# An antibody Fv against a DUF2493 protein, change by change

The starting design is an antibody Fv set against a DUF2493 domain-containing protein from Pseudomonadota. Every structure and binding effect described here is computed, not measured.

Target: MRLLVCGGRHFEDAEMVHHELTALHWRKPISVVVHGSIAGVGIIAEAWARRHGIAVVRYPPNWEFYGKKAEGLRSDFMLTDSRPDFVVAFPGGRHTADLVQRAINVGLAVLAIPPNTAGACPVAKHPPQRGQPTTASL

Starting design: VH: EVQLVQSGAEVKKPGSSVKVSCKASGGIFSYYPISWVRQAPGQGLEWMGVIDIYKGTTNYAQKFQGRVTITADESTSTAYMELSSLRSEDTAVYYCARLDPEDNTLESWGQGTLVTVSS VL: NFMLTQPHSVSESPGKTVTISCTRSSGSIVIYYVQWYQQRPGSAPTTVISEDDERPSGVPDRFSGSIDSSSNSASLTISGLKTEDEADYYCQSSDVDNRELVFGGGTKLTVL

Numbering runs sequentially along each chain, not by an antibody scheme. Residues marked heavy or light belong to the binder, and the rest to the target.

Heavy CDR-H1 lies against the target from Phe90 to Ile104, while heavy Asp100, Asp103 and Glu107 of CDR-H3 surround target Arg94. CDR-H2, CDR-L3 and CDR-L1 follow the target loop from Pro114 to Lys125, and CDR-L2 reaches Arg9 and Lys68. Each trial modifies the best design so far, called the template.

## Trial 1: heavy P33G + light Y33P

Heavy Pro33 grazes Ala120, while light Tyr33 hydrogen-bonds to His10 and rests against Lys125. The predicted outcome is a large loss of binding. No reliable pose emerges; losing the ring or altering either loop's flexibility could be responsible.

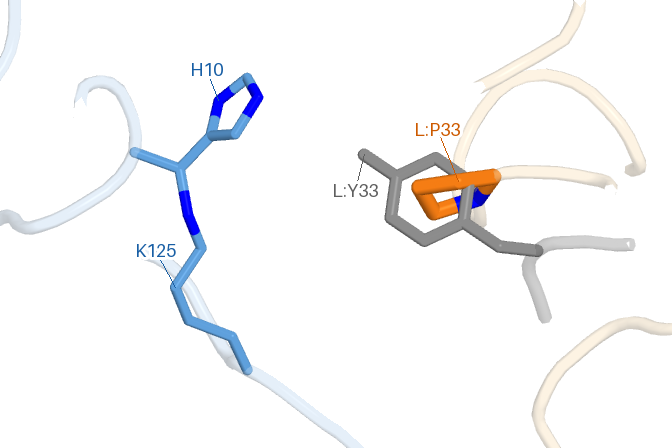
Light Y33P beside target His10 and Lys125, with the old side chain gray, the new one orange and target residues blue. Each close-up shows one of several predicted models, with close polar atoms joined by dashes; the discussion ignores those that don't recur across predictions.

## Trial 2: light Y33L + light L101R

Light Tyr33 touches His10 and Lys125, and light Leu101 lies against Pro122. With both changes in place, modelled binding is much weaker than the template's. The pose is uncertain, but leucine lacks tyrosine's hydroxyl, and arginine may suit a nonpolar proline contact poorly.

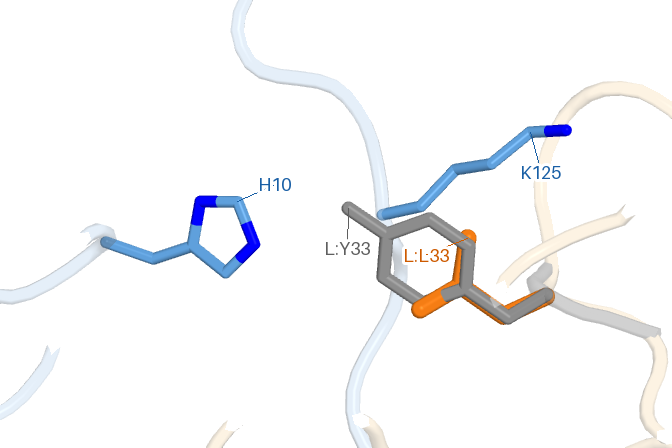
Light Y33L, laid onto the template's pose, with target His10 and Lys125.

## Trial 3: heavy D100W

Heavy Asp100 sits against Gly93 and holds Arg94 by a salt bridge and a hydrogen bond to its backbone. The resulting binder is predicted to be about as tight as the template, which is kept. The pose differs, with tryptophan against Arg9, His10 and Ala39, so this does not show that the original site accepts it.

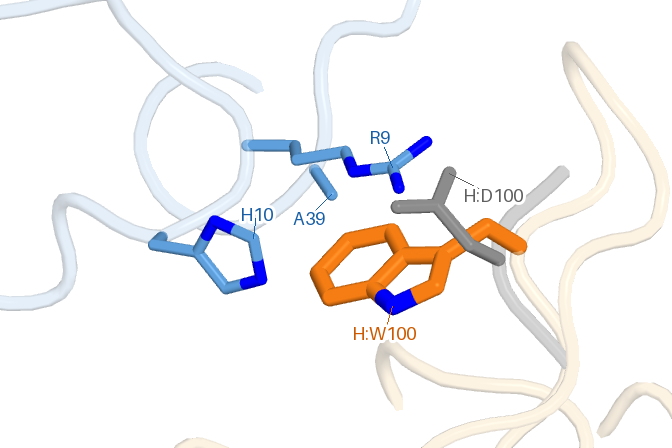
Heavy D100W with target Arg9, His10 and Ala39, the old binder laid onto the new pose.

## Trial 4: light S50Y

Light Ser50, a framework residue, hydrogen-bonds to Arg94. The variant is expected to bind far less tightly than the template. It cannot be placed with confidence; a ring probably crowds the groups around Arg94.

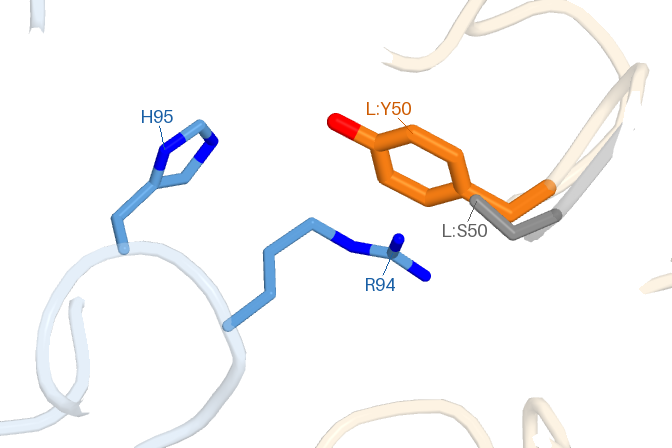
Light S50Y with target Arg94 and His95.

## Trial 5: heavy D100P + light E100R

Heavy Asp100 grips Arg94, whereas light Glu100 only brushes Pro122. By this prediction, the pair plausibly binds much worse. No dependable pose results. I suspect the lost salt bridge, though the light-chain charge reversal may contribute.

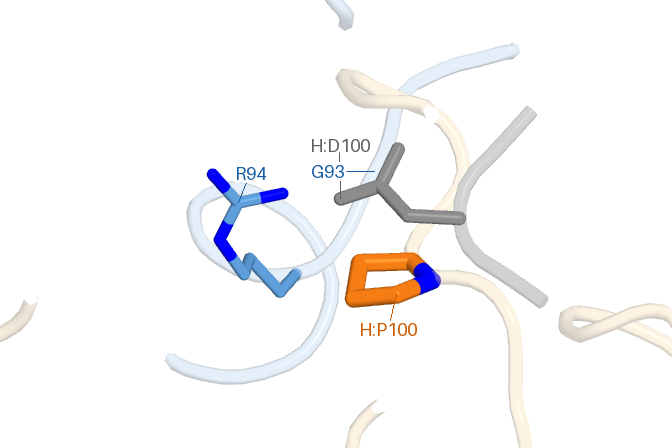
Heavy D100P, laid onto the template's pose, with target Gly93 and Arg94.

## Trial 6: heavy N104H + light V30S

Heavy Asn104 rests on Pro122, and the backbone of light Val30 hydrogen-bonds to Lys125. The computed outcome is a loss of binding. The pose is unresolved, and since serine could make the same backbone bond, the contacts offer no clear explanation.

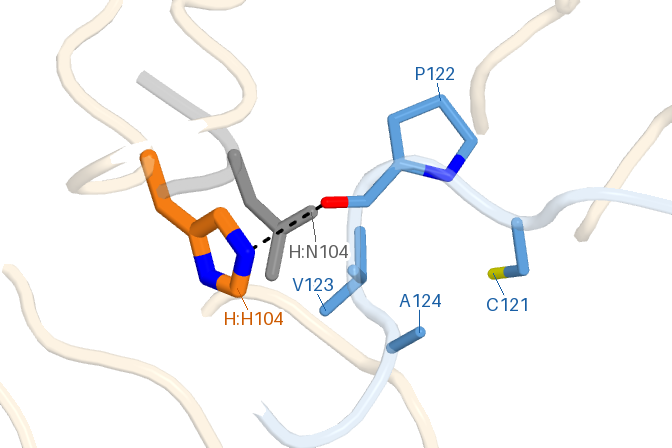
Heavy N104H with target Cys121 through Ala124.

## Trial 7: light I31D

Light Ile31 shares a backbone-to-backbone hydrogen bond with Lys125. With aspartate in place, predicted binding is stronger, and this becomes the template.

That bond persists, while heavy Asn59 now meets Ala120 and the backbone of heavy Glu102 bonds to His126. An acid may suit the neighbourhood of Lys125, although it forms no salt bridge.

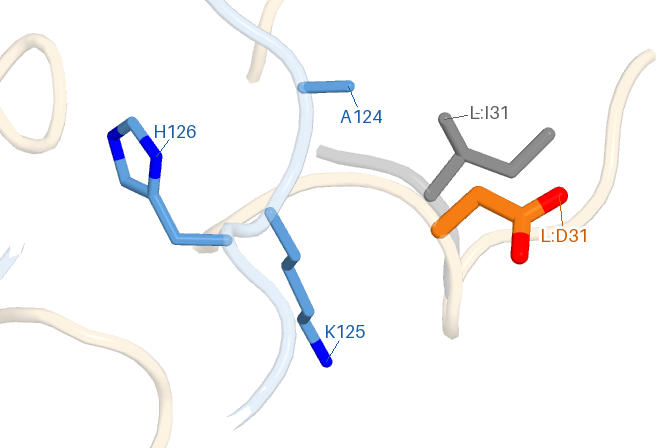
Light I31D with target Ala124, Lys125 and His126.

## Trial 8: heavy D103T + light V30S

Heavy Asp103 forms a salt bridge with Arg94, and light Val30 bonds through its backbone to Lys125. The result is modelled as a much looser binder than the template, with no settled pose. Removing a partner of Arg94 is a likely cause, but light V30S also featured in trial 6 and may share the blame.

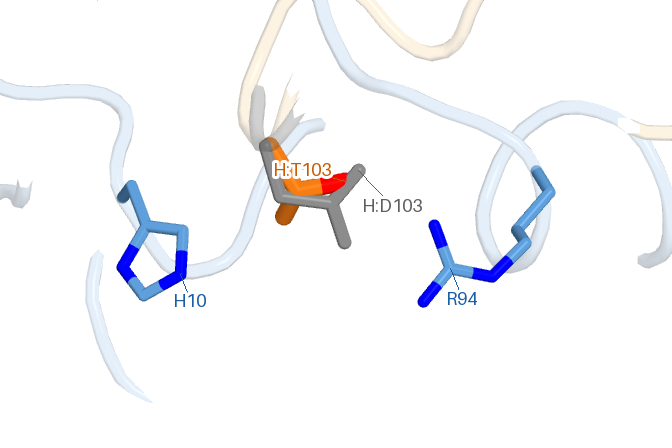
Heavy D103T, laid onto the template's pose, with target His10 and Arg94.

## Trial 9: heavy Y32N + heavy D100Y

Heavy Tyr32 leans on Ala97, and heavy Asp100 engages Gly93 and Arg94. This variant is expected to bind far less tightly. Its placement is unreliable, perhaps because one target patch loses both a packing partner and a countercharge.

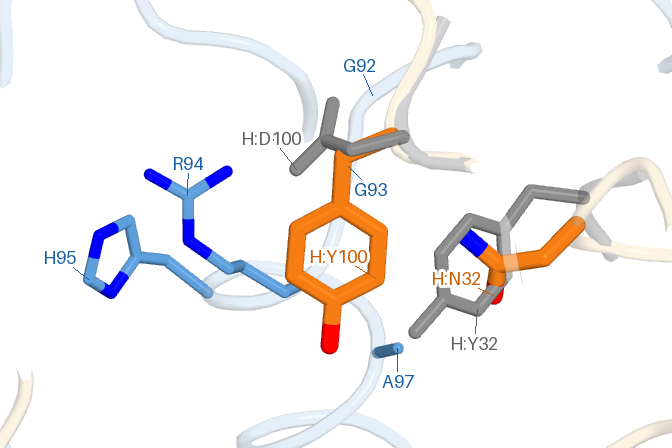
Heavy Y32N + heavy D100Y, laid onto the template's pose, with target Gly93, Arg94 and Ala97.

## Trial 10: light Y32L + light E51D

Light Tyr32 covers Ala124, and light Glu51 pairs with Arg9. On the computed evidence, the pair plausibly binds much worse.

Light Asp51 bridges to both Arg9 and Arg94, and light Glu54 also reaches Arg94. But the leucine finds no lasting contact, light Asp31 loses its bond to Lys125, and the contacts gained in trial 7 disappear. Extra salt bridges apparently cannot repay a looser hold on that loop.

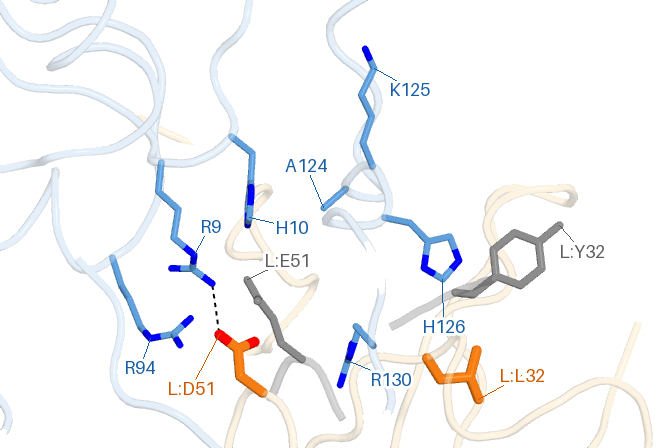
Light Y32L + light E51D with target Arg9, Arg94, Ala124 and Lys125.

## Trial 11: heavy Y32F + light R99S

Heavy Tyr32 touches Ala97, and light Arg99 lies against Cys121. The predicted outcome is a large improvement in binding, and both changes enter the template.

Phenylalanine contacts Gly93, Arg94 and Ala97. Serine only skims Cys121 and Pro122, while light Val96 settles onto Pro122. Dropping the hydroxyl may seat the ring better, and dropping the arginine may let CDR-L3 approach; the trial cannot separate these effects.

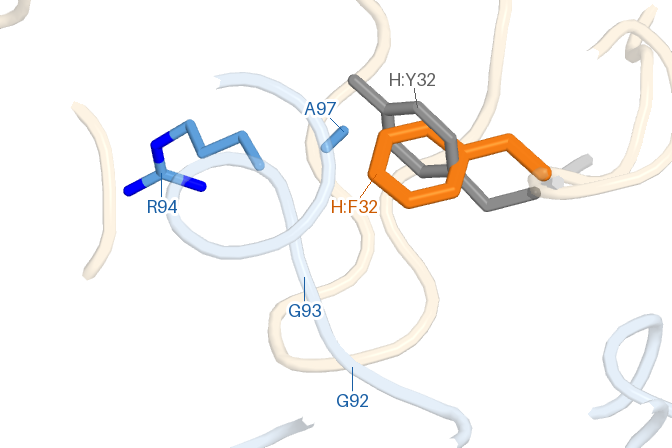
Heavy Y32F with target Gly92, Gly93, Arg94 and Ala97.

## Trial 12: heavy V50F

Heavy Val50, in CDR-H2, sits against Ala120. With phenylalanine there, modelled binding is much weaker. The pose shifts, putting the ring on Cys121, Pro122 and Val123, and heavy Asp52 and heavy Asn59 lose their bonds to the target backbone. The extra bulk probably pushes the loop out of register.

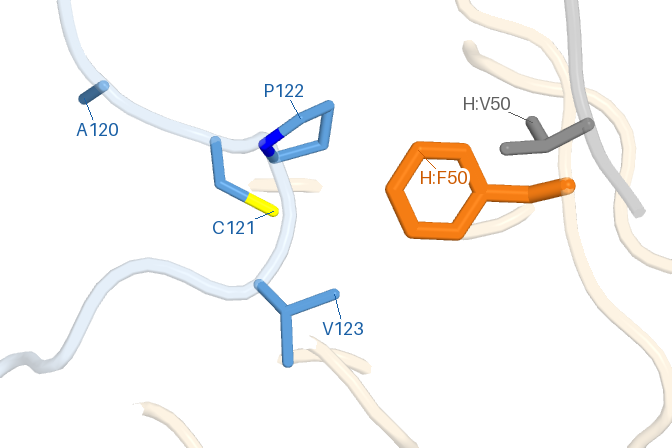
Heavy V50F with target Ala120 through Val123.

## Trial 13: light Y33T

In this template, light Tyr33 lies along Lys125. The resulting binder is predicted to be far looser. Threonine meets Pro128 in a shifted pose, and CDR-H2 loses contacts with Gly119 and Ala120. The ring seems to position this target loop, consistent with trials 1 and 2.

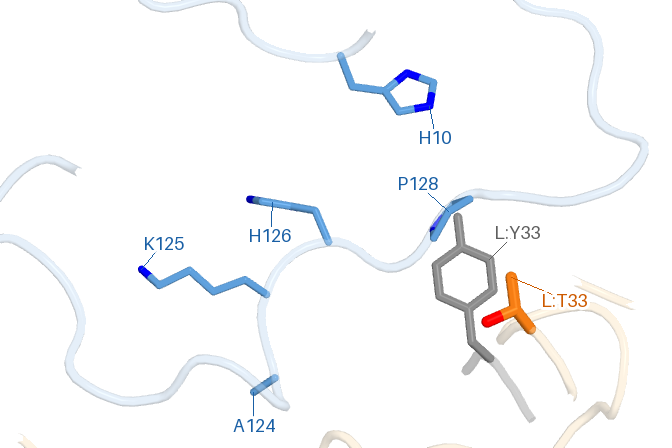
Light Y33T with target His10, Lys125, His126 and Pro128.

## Trial 14: heavy D100Y

Heavy Asp100 engages both the charge and the backbone of Arg94. The variant is expected to bind much less tightly. Tyrosine contacts Gly93, Arg94 and Ala97 but makes neither polar interaction, and heavy Tyr31 leaves Gly92 as the pose moves. Packing alone appears a poor substitute at this site.

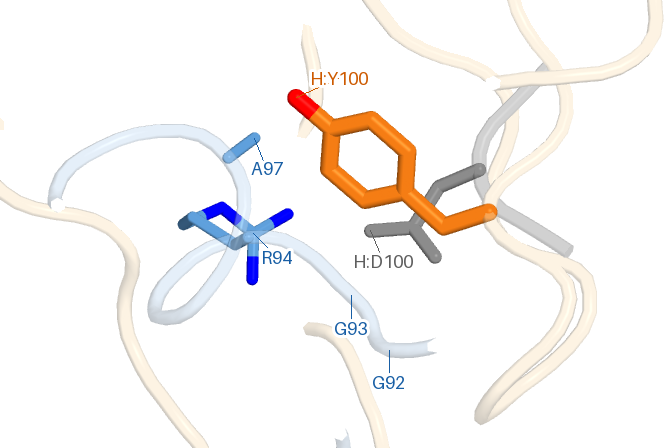
Heavy D100Y with target Gly92, Gly93, Arg94 and Ala97.

## Trial 15: heavy F32L + light R55S

Heavy Phe32 contacts Gly93, Arg94 and Ala97, while light Arg55 sits near Lys68. As modelled, the pair plausibly binds better, and it is carried forward.

Leucine keeps Gly93 and Ala97, serine hydrogen-bonds to Lys68, and the heavy chain's N-terminal backbone bonds to Gln101. Replacing a like-charge encounter with a hydrogen bond is an attractive explanation, though neither change is tested alone.

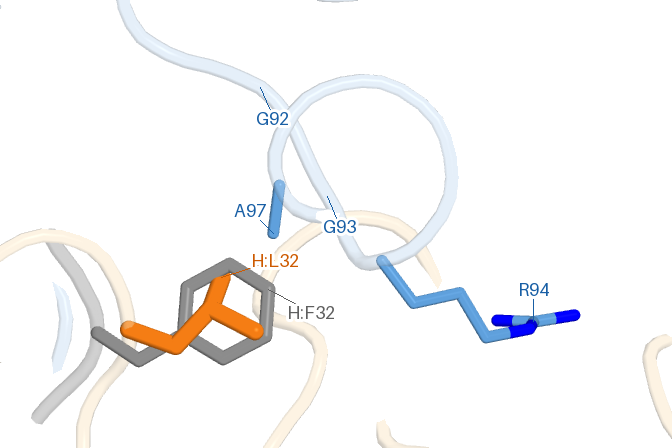
Heavy F32L with target Gly92, Gly93, Arg94 and Ala97.

## Trial 16: heavy L32E + light S50F

Heavy Leu32 rests on Gly93 and Ala97, and light Ser50 now only grazes Arg94. The computed outcome is a large loss of binding. In a shifted pose, phenylalanine meets Arg94, glutamate hardly reaches the target, and heavy Tyr31 loses its bond to Phe90. Charge at a nonpolar contact could be responsible, as could the crowding suspected in trial 4.

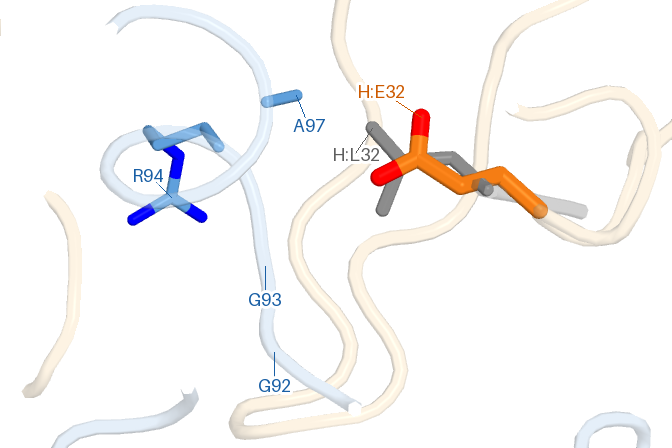
Heavy L32E with target Gly92, Gly93, Arg94 and Ala97.

## Trial 17: heavy D100L + light P56Q

Heavy Asp100 still holds Arg94, and light Pro56 brushes Lys68. With both changes in place, predicted binding is far weaker, and no pose is trustworthy. Leucine roughly matches aspartate's shape, which points to the missing carboxylate, although the proline change may matter too.

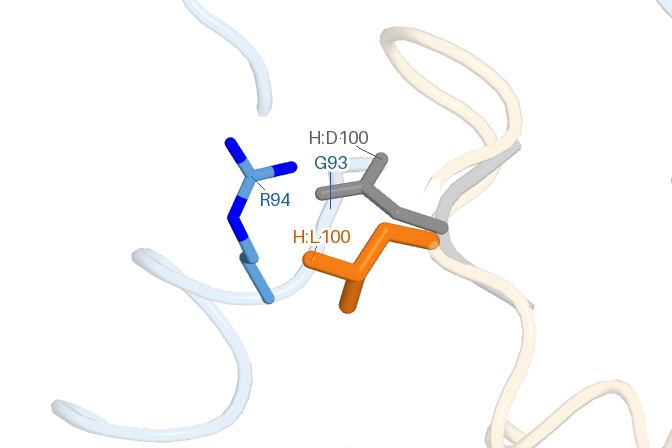
Heavy D100L, laid onto the template's pose, with target Gly93 and Arg94.

## The best design and what this target wants

The best design comes from trial 15. It carries heavy Y32L + light I31D + light R55S + light R99S and is predicted, with a confidently modelled interface, to bind far better than the start.

Final design: VH: EVQLVQSGAEVKKPGSSVKVSCKASGGIFSYLPISWVRQAPGQGLEWMGVIDIYKGTTNYAQKFQGRVTITADESTSTAYMELSSLRSEDTAVYYCARLDPEDNTLESWGQGTLVTVSS VL: NFMLTQPHSVSESPGKTVTISCTRSSGSIVDYYVQWYQQRPGSAPTTVISEDDESPSGVPDRFSGSIDSSSNSASLTISGLKTEDEADYYCQSSDVDNSELVFGGGTKLTVL

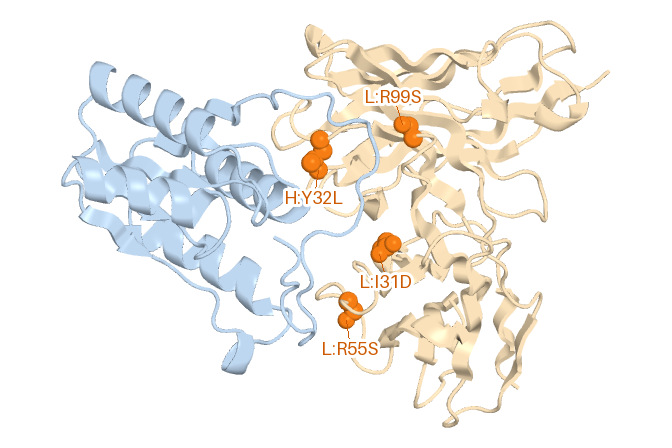
The whole final complex, target pale blue and binder pale orange, with side chains that differ from the start as orange spheres.

The predictions favor acids facing the target's basic residues: heavy Asp100 and heavy Asp103 at Arg94, light Glu51 at Arg9, and light Asp31 and light Asp52 near Lys125. Of these, single changes support only heavy Asp100 and light Asp31. Heavy Tyr31, never varied, adds bonds to the backbone of Phe90 and Gly92.

Along the target loop from Gly119 to His126, they favor tyrosine at light 33 and a compact valine at heavy 50. Paired changes suggest a nonpolar side chain at heavy 32, against Gly93 and Ala97, and small, neutral serines over arginines at light 55 and 99.

They argue against bulky rings at heavy 50 or light 50, stripping acids from around Arg94, and gaining contacts at the expense of hydrogen bonds to the target's backbone.